Recognition of a YCII-related protein by an antibody Fv

The starting design is an antibody Fv that lies across a helix and a strand of its target, a YCII-related domain-containing protein from Rhodobacterales. Every structure and binding outcome described here is predicted by computation, and none has been measured. Residues are numbered sequentially along the heavy chain (HC) and light chain (LC).

Target sequence: MYFILLTFAAQKDRLAEYLDGHKAWLQQGFEDGVFLAAGSMTDGEGGAILAVGESEGDLFARVAQDPFVTGGVVEPEIIGVAPTMMDPRLDFLRGGE

Starting design: VH: QVQLQESGPGLVKPSETLSLTCTVSGFPISSYHNHWVRQAPGKGLEWLGVILVSGDTYYNTPFTSRLTISVDTSKNQFSLKLSSVTAADTAVYYCAREINGRFDHWGQGTLVTVSS VL: EIVLTQSPDFQSVTPKEKVTITCRASQSVDMRLHWYQQKPDQSPKLLIKHVLFLRSGIPSRFSGSGSGTDFTLTINSLEAEDAATYYCQQRYDNLVTFGQGTKLEIK

Computed backbone of the complex, before any changes:
Amino acid sequence: MYFILLTFAAQKDRLAEYLDGHKAWLQQGFEDGVFLAAGSMTDGEGGAILAVGESEGDLFARVAQDPFVTGGVVEPEIIGVAPTMMDPRLDFLRGGE
Amino acid sequence: QVQLQESGPGLVKPSETLSLTCTVSGFPISSYHNHWVRQAPGKGLEWLGVILVSGDTYYNTPFTSRLTISVDTSKNQFSLKLSSVTAADTAVYYCAREINGRFDHWGQGTLVTVSS
Amino acid sequence: EIVLTQSPDFQSVTPKEKVTITCRASQSVDMRLHWYQQKPDQSPKLLIKHVLFLRSGIPSRFSGSGSGTDFTLTINSLEAEDAATYYCQQRYDNLVTFGQGTKLEIK
């Protein structure tokens, strides 16, 4: 399980230039079954993604292809979590390894 | 405005204990893992050890018998003690803050010379 | 102990050239490898985190690649201010190691 934080970086003012590519990249992550949720941070400092189903190396390579990352609009922080407590509504994550 | 600043004696006699303090500002020291790294003149970076948020310490293998890292959260400081020093311990000593396995902020470094 | 071996130890370079520095780990560190730049009489400066990701404000001429045991730092179109010593660093578990460093000088 991974939490991906995409914090606005030096090229934030160029967001509109990369926005369509970023949305397509997000859509592909959902279609691939890797992304479970994505949204804007409530403090306005960027976005976040919940991801599963992929190795650390494959996920990092995927995030590196985000047009917001390659364009310098955001700086990613990827946090790996081995869950020890989980709501039963998320039990589908336990069997999937 | 995250800042780390090393302080302590610049000259230490052989066989004595080298003692340094890192004073941090812009963040609570209790919320981050904090490291000591040194660099002998003209040489590369050498990791010495870490004190984790938990208070647990890990030391580089050559230093396990001589090195102590401790924290004083009330002063927002952490410290290095290296016992039984020799001329080989002459180096610039850095403190550094860790985020997720990397060092995002470093102190300016302090030169410690071991000489009689 | 995880040993990081950099290559080359030293390189004399011409501005505008592409420069490649390698770092090899004695065992896999997955993506937990980071790159630093150090100029004379200065503290190290983080350039690239987790192999691939530039720190905010670092010029796009810097890039990283690799995984597992073999990693590369690339400088496309070198600039004079890029003359420095470069280090790779890992923290796969609780212990940290640095590569021995790669010094770049301007021809």
């Amino acid at each position: 399980m991974y939490f991906i934080l995409l914090t606005f970086a030096a090229q934030k003012d160029r967001l509109a230039e990369y926005l369509d590519g970023h949305k397509a990249w997000l859509q592909q992550g959902f279609e691939d079954g890797v992304f479970l949720a994505a949204g804007s941070m409530t403090d306005g400092e960027g976005g976040a993604i919940l991801a599963v189903g992929e190795s650390e190396g494959d996920l990092f390579a995927r995030v590196a292809q985000d047009p917001f990352v390659t364009g310098g609009v955001v700086e990613p922080e990827i946090i790996g979590v081995a869950p020890t407590m989980m709501d039963p509504r998320l039990d589908f994550l336990r069997g999937g390894e | 405005q995250v800042q780390l600043q090393e302080s302590g004696p610049g000259l230490v006699k052989p066989s004595e204990t080298l003692s340094l303090t890192c004073t941090v500002s812009g963040f609570p020291i209790s919320s981050y893992h904090n490291h000591w790294v040194r660099q002998a003149p003209g040489k590369g970076l050498e990791w010495l050890g870490v004190i984790l948020v938990s208070g647990d310490t890990y030391y580089n293998t050559p230093f396990t018998s001589r090195l102590t890292i401790s924290v004083d959260t009330s002063k927002n400081q952490f410290s290095l003690k290296l016992s039984s020093v020799t001329a080989a311990d002459t180096a610039v000593y850095y403190c550094a803050r860790e985020i997720n396995g990397r060092f995002d902020h470093w102190g300016q470094g302090t030169l410690v010379t071991v000489s009689s | 102990e995880i040993v990081l071996t950099q290559s080359p130890d030293f390189q004399s370079v011409t501005p505008k050239e592409k420069v490649t520095i390698t770092c090899r780990a004695s065992q896999s560190v997955d993506m937990r490898l980071h790159w630093y730049q150090q100029k004379p009489d200065q503290s190290p400066k983080l350039l690239i985190k987790h192999v691939l990701f530039l720190r905010s404000g670092i010029p796009s001429r810097f890039s990283g690649s690799g995984s597992g045991t073999d990693f590369t730092l690339t400088i496309n179109s070198l600039e004079a201010e890029d003359a420095a010593t470069y280090y790779c660093q890992q923290r796969y578990d609780n212990l940290v190691t640095f590569g021995q460093g790669t010094k770049l000088e301007i021809k």

LC His50, Leu52 and Phe53, in CDR-L2, cover a hydrophobic patch around target Phe60, joined by LC Met31 of CDR-L1. Acidic residues border the patch. Target Glu56, on the helix, pairs with LC Arg32, while Glu75 and Glu77, on the strand, pair with the framework residue LC Lys49. Target Glu77 also meets HC Asn100 and Arg102 of CDR-H3. Each mutant is compared with the parent sequence, meaning the best design up to that point.

The first mutant combines HC p.Arg102Lys with LC p.Asp30Asn and p.Met31Asn, and predicted affinity decreases sharply. In the parent, LC Met31 rests against target Glu56, Gly57 and Phe60, packing that a short, polar asparagine may not reproduce. This could outweigh any relief from removing the charge of LC Asp30 beside Glu56, although no reliable binding mode emerges to confirm it.

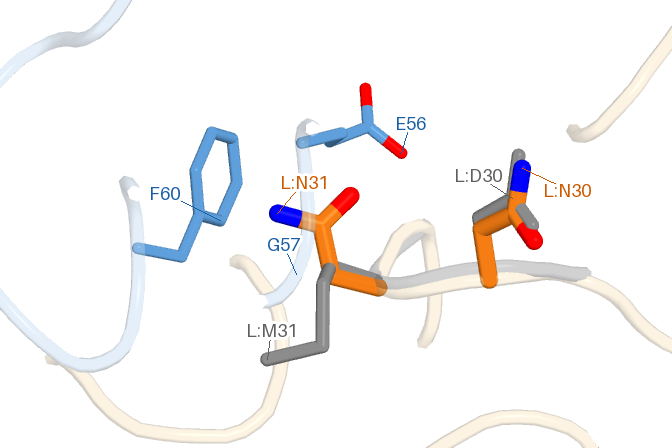
LC p.Met31Asn and p.Asp30Asn are laid onto the parent pose near target Glu56, Gly57 and Phe60, with old side chains gray, new ones orange and target residues blue. Throughout, dashed lines are the polar contacts of just the one model drawn; the description keeps to bonds found in a majority of the models.

LC p.Asp30Glu, p.Met31Leu, p.His50Phe and p.Ser56Asp together bring a large predicted loss. The mutant cannot be placed with confidence. It reshapes LC residues 31 and 50, both formerly against target Phe60, and puts an acid where LC Ser56 bonded to target Ala10 and Glu75. Poorer packing and charge repulsion are both plausible causes.

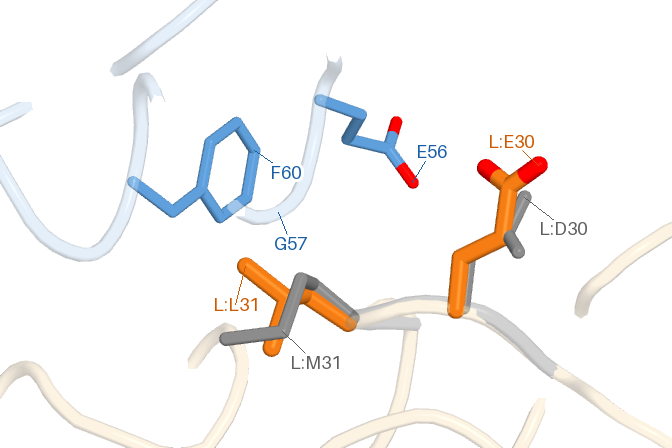
LC p.Met31Leu and p.Asp30Glu are overlaid on the parent pose beside target Glu56, Gly57 and Phe60.

On its own, LC p.Arg32Lys is predicted to be about neutral. Lysine keeps the salt bridge to target Glu56, suggesting that either positive side chain serves here. The parent sequence is retained.

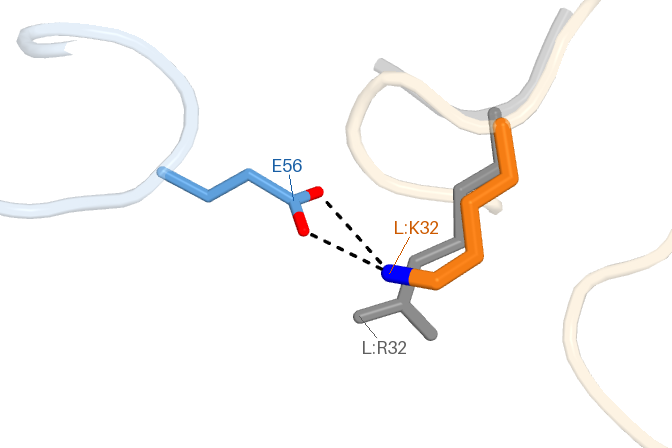
LC p.Arg32Lys is shown with target Glu56.

Combining HC p.Arg102Tyr with LC p.Arg32Lys and p.Arg55Leu is predicted to stabilize the complex. HC Tyr102 trades a salt bridge with target Glu77 for a hydrogen bond and packing, and HC Asn100 now also lies against that glutamate. Tyrosine suits such a partner, offering a hydroxyl to the carboxylate and a ring to the carbon stem. LC Lys32 keeps its salt bridge, and LC residue 55 only grazes target Glu75 before and after. The tyrosine's share is not isolated, and all three substitutions enter the parent sequence.

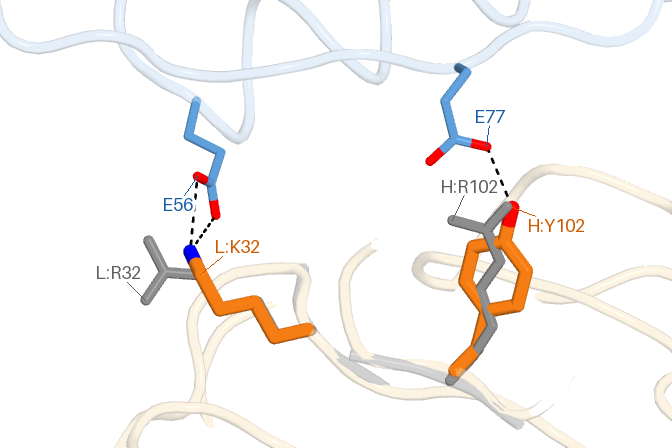
HC p.Arg102Tyr and LC p.Arg32Lys are shown with target Glu77 and Glu56.

With HC p.Ile99Leu and p.Asn100Asp plus LC p.Phe53Tyr, the Fv is a far poorer predicted binder. HC Asn100 hydrogen-bonds to target Glu77 and the backbone of Ile78, so aspartate would set acid against acid. LC Tyr53 would bring a hydroxyl into the nonpolar patch. Both explanations are inferences, as the mutant finds no dependable pose.

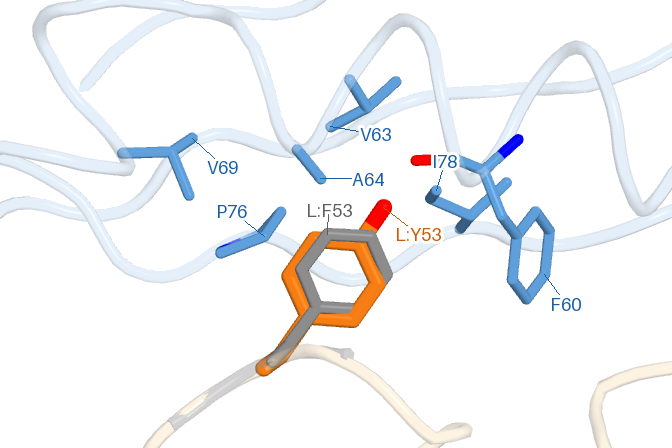
LC p.Phe53Tyr is overlaid on the parent pose among target Phe60, Val63, Ala64, Val69, Pro76 and Ile78.

The set of HC p.Tyr102Arg with LC p.His50Ile, p.Leu54Tyr and p.Ser56Lys is predicted to be strongly deleterious. Its contacts are uncertain. The starting design accommodates HC Arg102, which points suspicion toward the LC, where the His50 ring against target Phe60 is lost and a long lysine replaces the serine bonded to target Ala10.

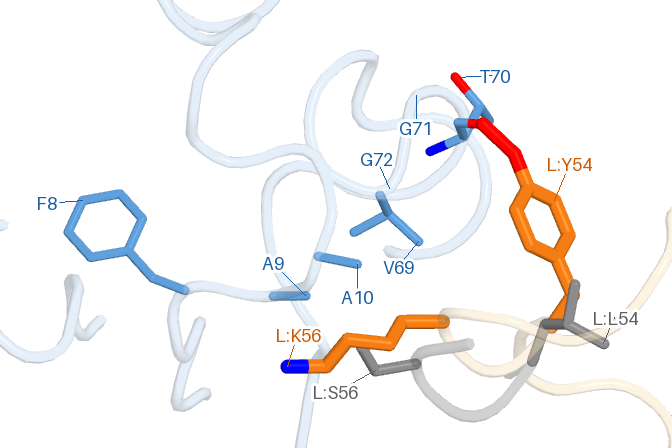
LC p.Ser56Lys and p.Leu54Tyr are shown near target Phe8 to Ala10 and Val69 to Gly72.

HC p.Asn100Thr, made with LC p.Lys49Pro and p.Phe53Trp, is predicted to destabilize the complex severely. Proline can supply neither the salt bridges of LC Lys49 to target Glu75 and Glu77 nor its hydrogen bond to the Pro76 backbone. Tryptophan may crowd the hydrophobic patch, and threonine may miss the bonds of HC Asn100. No clear pose distinguishes these possibilities.

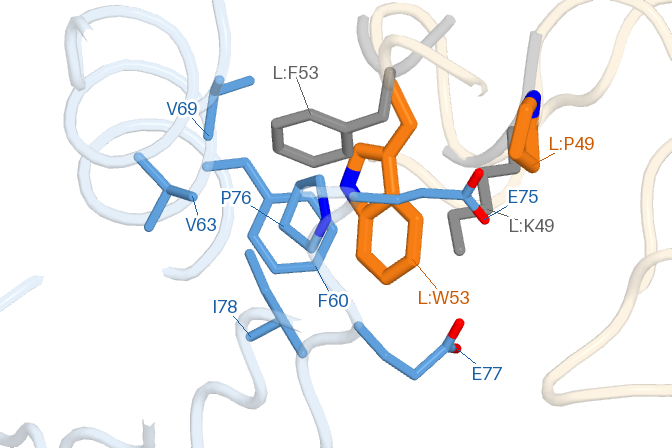
LC p.Phe53Trp and p.Lys49Pro are overlaid on the parent pose near target Phe60 and Glu75 to Ile78.

The single substitution HC p.Ile99Phe gives a predicted gain. Isoleucine at this CDR-H3 position scarcely reaches target Glu77, whereas phenylalanine packs against it. The larger, flat side chain probably extends the surface that HC Asn100 and Tyr102 already present to the glutamate. HC Phe99 is carried forward.

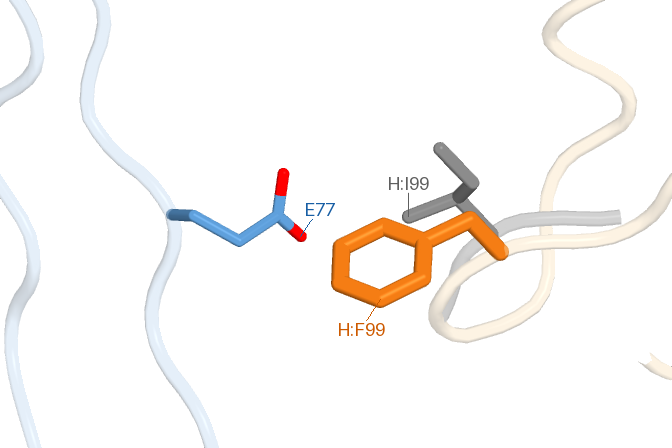
HC p.Ile99Phe is shown with target Glu77.

When HC p.Asn100Ser and p.Tyr102Gly accompany LC p.Met31Leu and p.Leu55Asp, predicted affinity decreases steeply. No trustworthy complex is modelled, but the smaller HC residues would give up packing and hydrogen bonding at target Glu77. The LC substitutions would alter the fit against target Phe60 and add negative charge near Glu75.

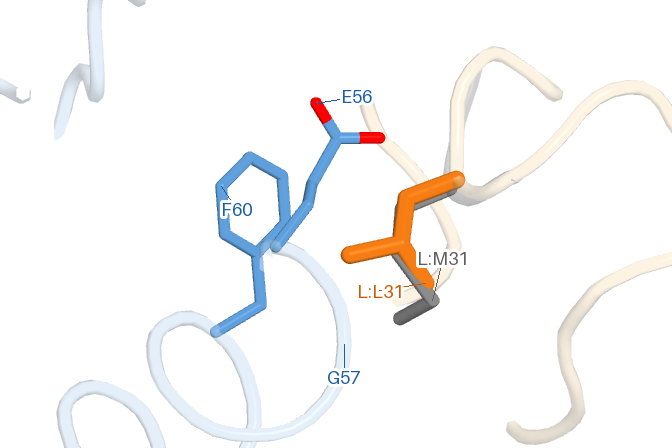
LC p.Met31Leu is overlaid on the parent pose beside target Glu56, Gly57 and Phe60.

A mutant bearing HC p.Tyr102Lys and LC p.Asp30Gly, p.Lys32Glu and p.Leu54Gly is a much poorer predicted binder. Its placement is unresolved. Reversing the charge of LC residue 32 would turn the salt bridge with target Glu56 into a repulsion. The HC also loses a ring against target Glu77, and the glycines may loosen their loops.

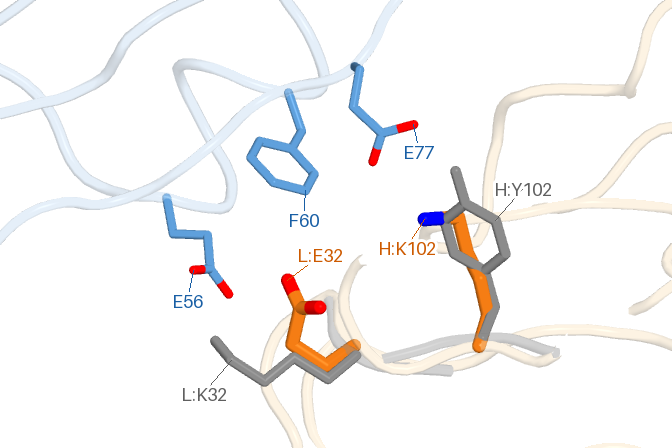
HC p.Tyr102Lys and LC p.Lys32Glu are overlaid on the parent pose with target Glu56, Phe60 and Glu77.

LC p.Ser56Glu alone produces a large predicted loss. The serine hydrogen-bonds to the backbone of target Ala10, in a loop, while its own backbone bonds to target Glu75. With glutamate, no convincing pose remains. Repulsion by Glu75 may contribute, but mutants containing aspartate or lysine here also fare badly, consistent with a need for a small, uncharged hydrogen-bonding residue.

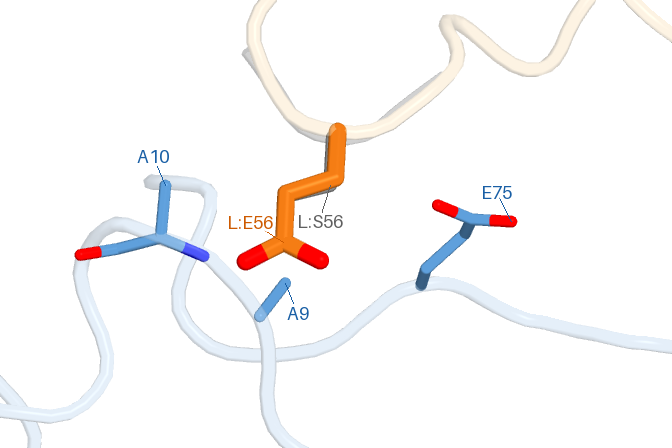
LC p.Ser56Glu is overlaid on the parent pose near target Ala9, Ala10 and Glu75.

Within CDR-L2, LC p.Leu52Tyr, p.Leu54Tyr and p.Leu55His are jointly predicted to be highly deleterious. LC Leu52 sits against target Phe60 and Ala64, whereas the other two leucines merely brush Glu75. Tyrosine may be too bulky for that helix face, or the loop may change shape, but the new contacts are too uncertain to tell.

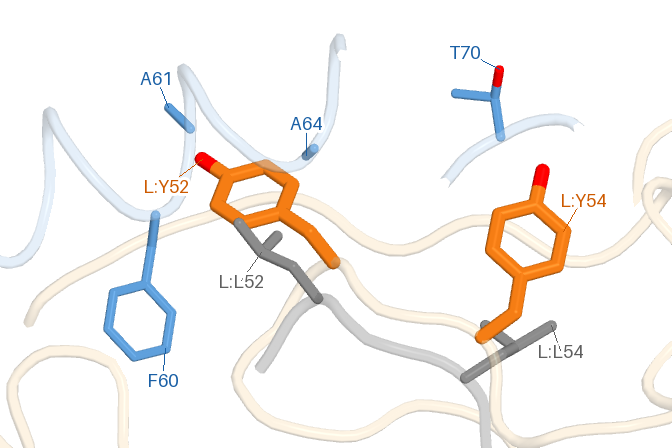
LC p.Leu52Tyr and p.Leu54Tyr are shown with target Phe60, Ala61, Ala64 and Thr70.

With HC p.Ile29Val and p.His33Asn in CDR-H1, and LC p.Asp93Thr and p.Asn94Asp in CDR-L3, predicted affinity increases. None of these positions makes a persistent contact with the target before or after. LC Asp30 newly packs against target Glu56, hinting at an indirect adjustment, but the contacts do not really explain the gain. All four substitutions join the parent sequence.

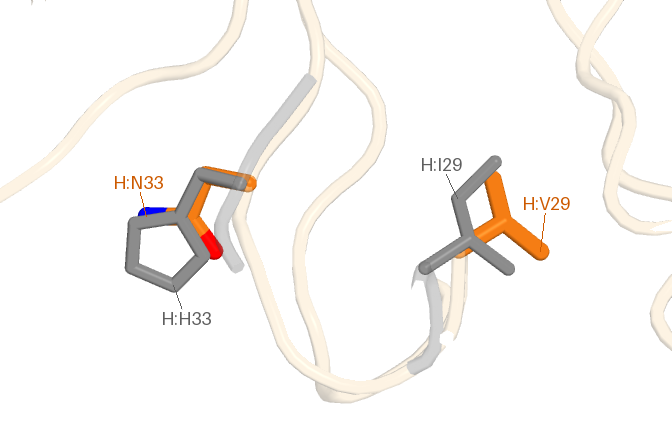
HC p.Ile29Val and p.His33Asn are shown, with no target residue near enough to draw.

HC p.Tyr102Asn together with LC p.Phe53Val, p.Leu54Gly and p.Leu55Tyr is predicted to destabilize the complex greatly. In the parent, LC Phe53 spans target Phe60, Val63, Ala64, Pro76 and Ile78. Valine is probably too small to bridge helix and strand in this way, and the HC again loses a ring at target Glu77. The mutant has no well-defined pose.

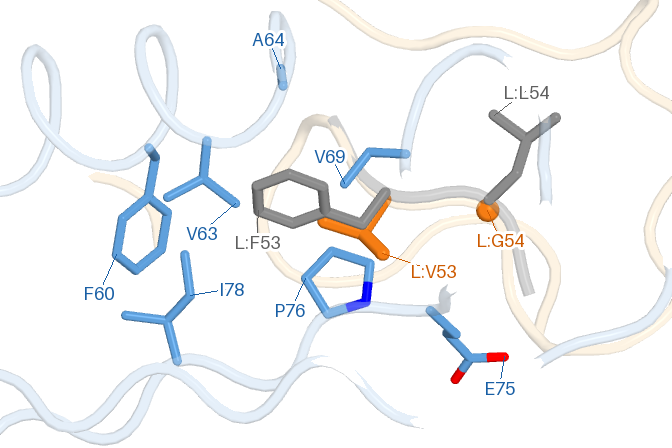
LC p.Phe53Val and p.Leu54Gly are overlaid on the parent pose near target Phe60, Val63, Glu75, Pro76 and Ile78.

For LC p.Asp30Thr, p.Met31Trp and p.Leu55Tyr, the result is a large predicted loss. Threonine removes a like charge beside target Glu56, but tryptophan may not fit where the flexible LC Met31 lies over target Gly57 and Phe60. Without a reliable model of this complex, the cause stays open.

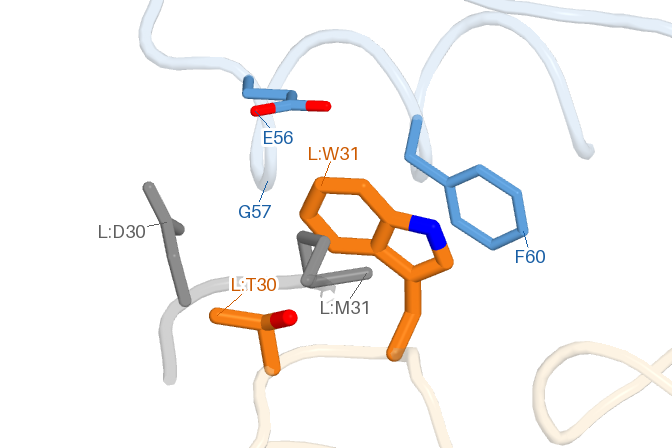
LC p.Met31Trp and p.Asp30Thr are shown with target Glu56, Gly57 and Phe60.

The best design overall carries HC p.Ile29Val, p.His33Asn, p.Ile99Phe and p.Arg102Tyr, with LC p.Arg32Lys, p.Arg55Leu, p.Asp93Thr and p.Asn94Asp. It is a far better predicted binder than the starting design, and its interface is modelled with moderate confidence.

Final design: VH: QVQLQESGPGLVKPSETLSLTCTVSGFPVSSYNNHWVRQAPGKGLEWLGVILVSGDTYYNTPFTSRLTISVDTSKNQFSLKLSSVTAADTAVYYCAREFNGYFDHWGQGTLVTVSS VL: EIVLTQSPDFQSVTPKEKVTITCRASQSVDMKLHWYQQKPDQSPKLLIKHVLFLLSGIPSRFSGSGSGTDFTLTINSLEAEDAATYYCQQRYTDLVTFGQGTKLEIK

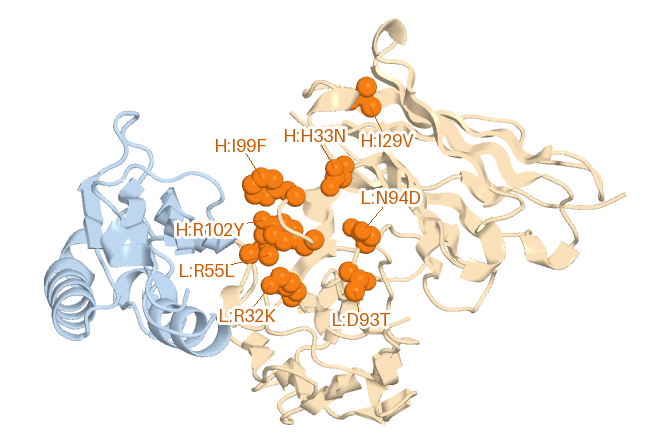
The final complex is shown with the target pale blue, the binder pale orange and side chains that differ from the start as orange spheres.

Against this target, the predictions favor a binder that covers the hydrophobic patch around Phe60 and satisfies the glutamates at its edges. LC Met31, His50, Leu52 and Phe53 provide the close-fitting cover. Target Glu56 takes either lysine or arginine at LC position 32, and LC Lys49 supplies positive charge to target Glu75 and Glu77. Around Glu77, the predictions also favor aromatic packing and neutral hydrogen-bond donors, from HC Phe99, Asn100 and Tyr102. LC position 56 is best left as a small, uncharged serine, and glutamate there is the one substitution predicted to be deleterious in isolation. The combined mutants argue, less directly, against adding acids opposite the target's glutamates, shrinking the CDR-H3 contact residues, or changing the size or polarity of the side chains over the patch.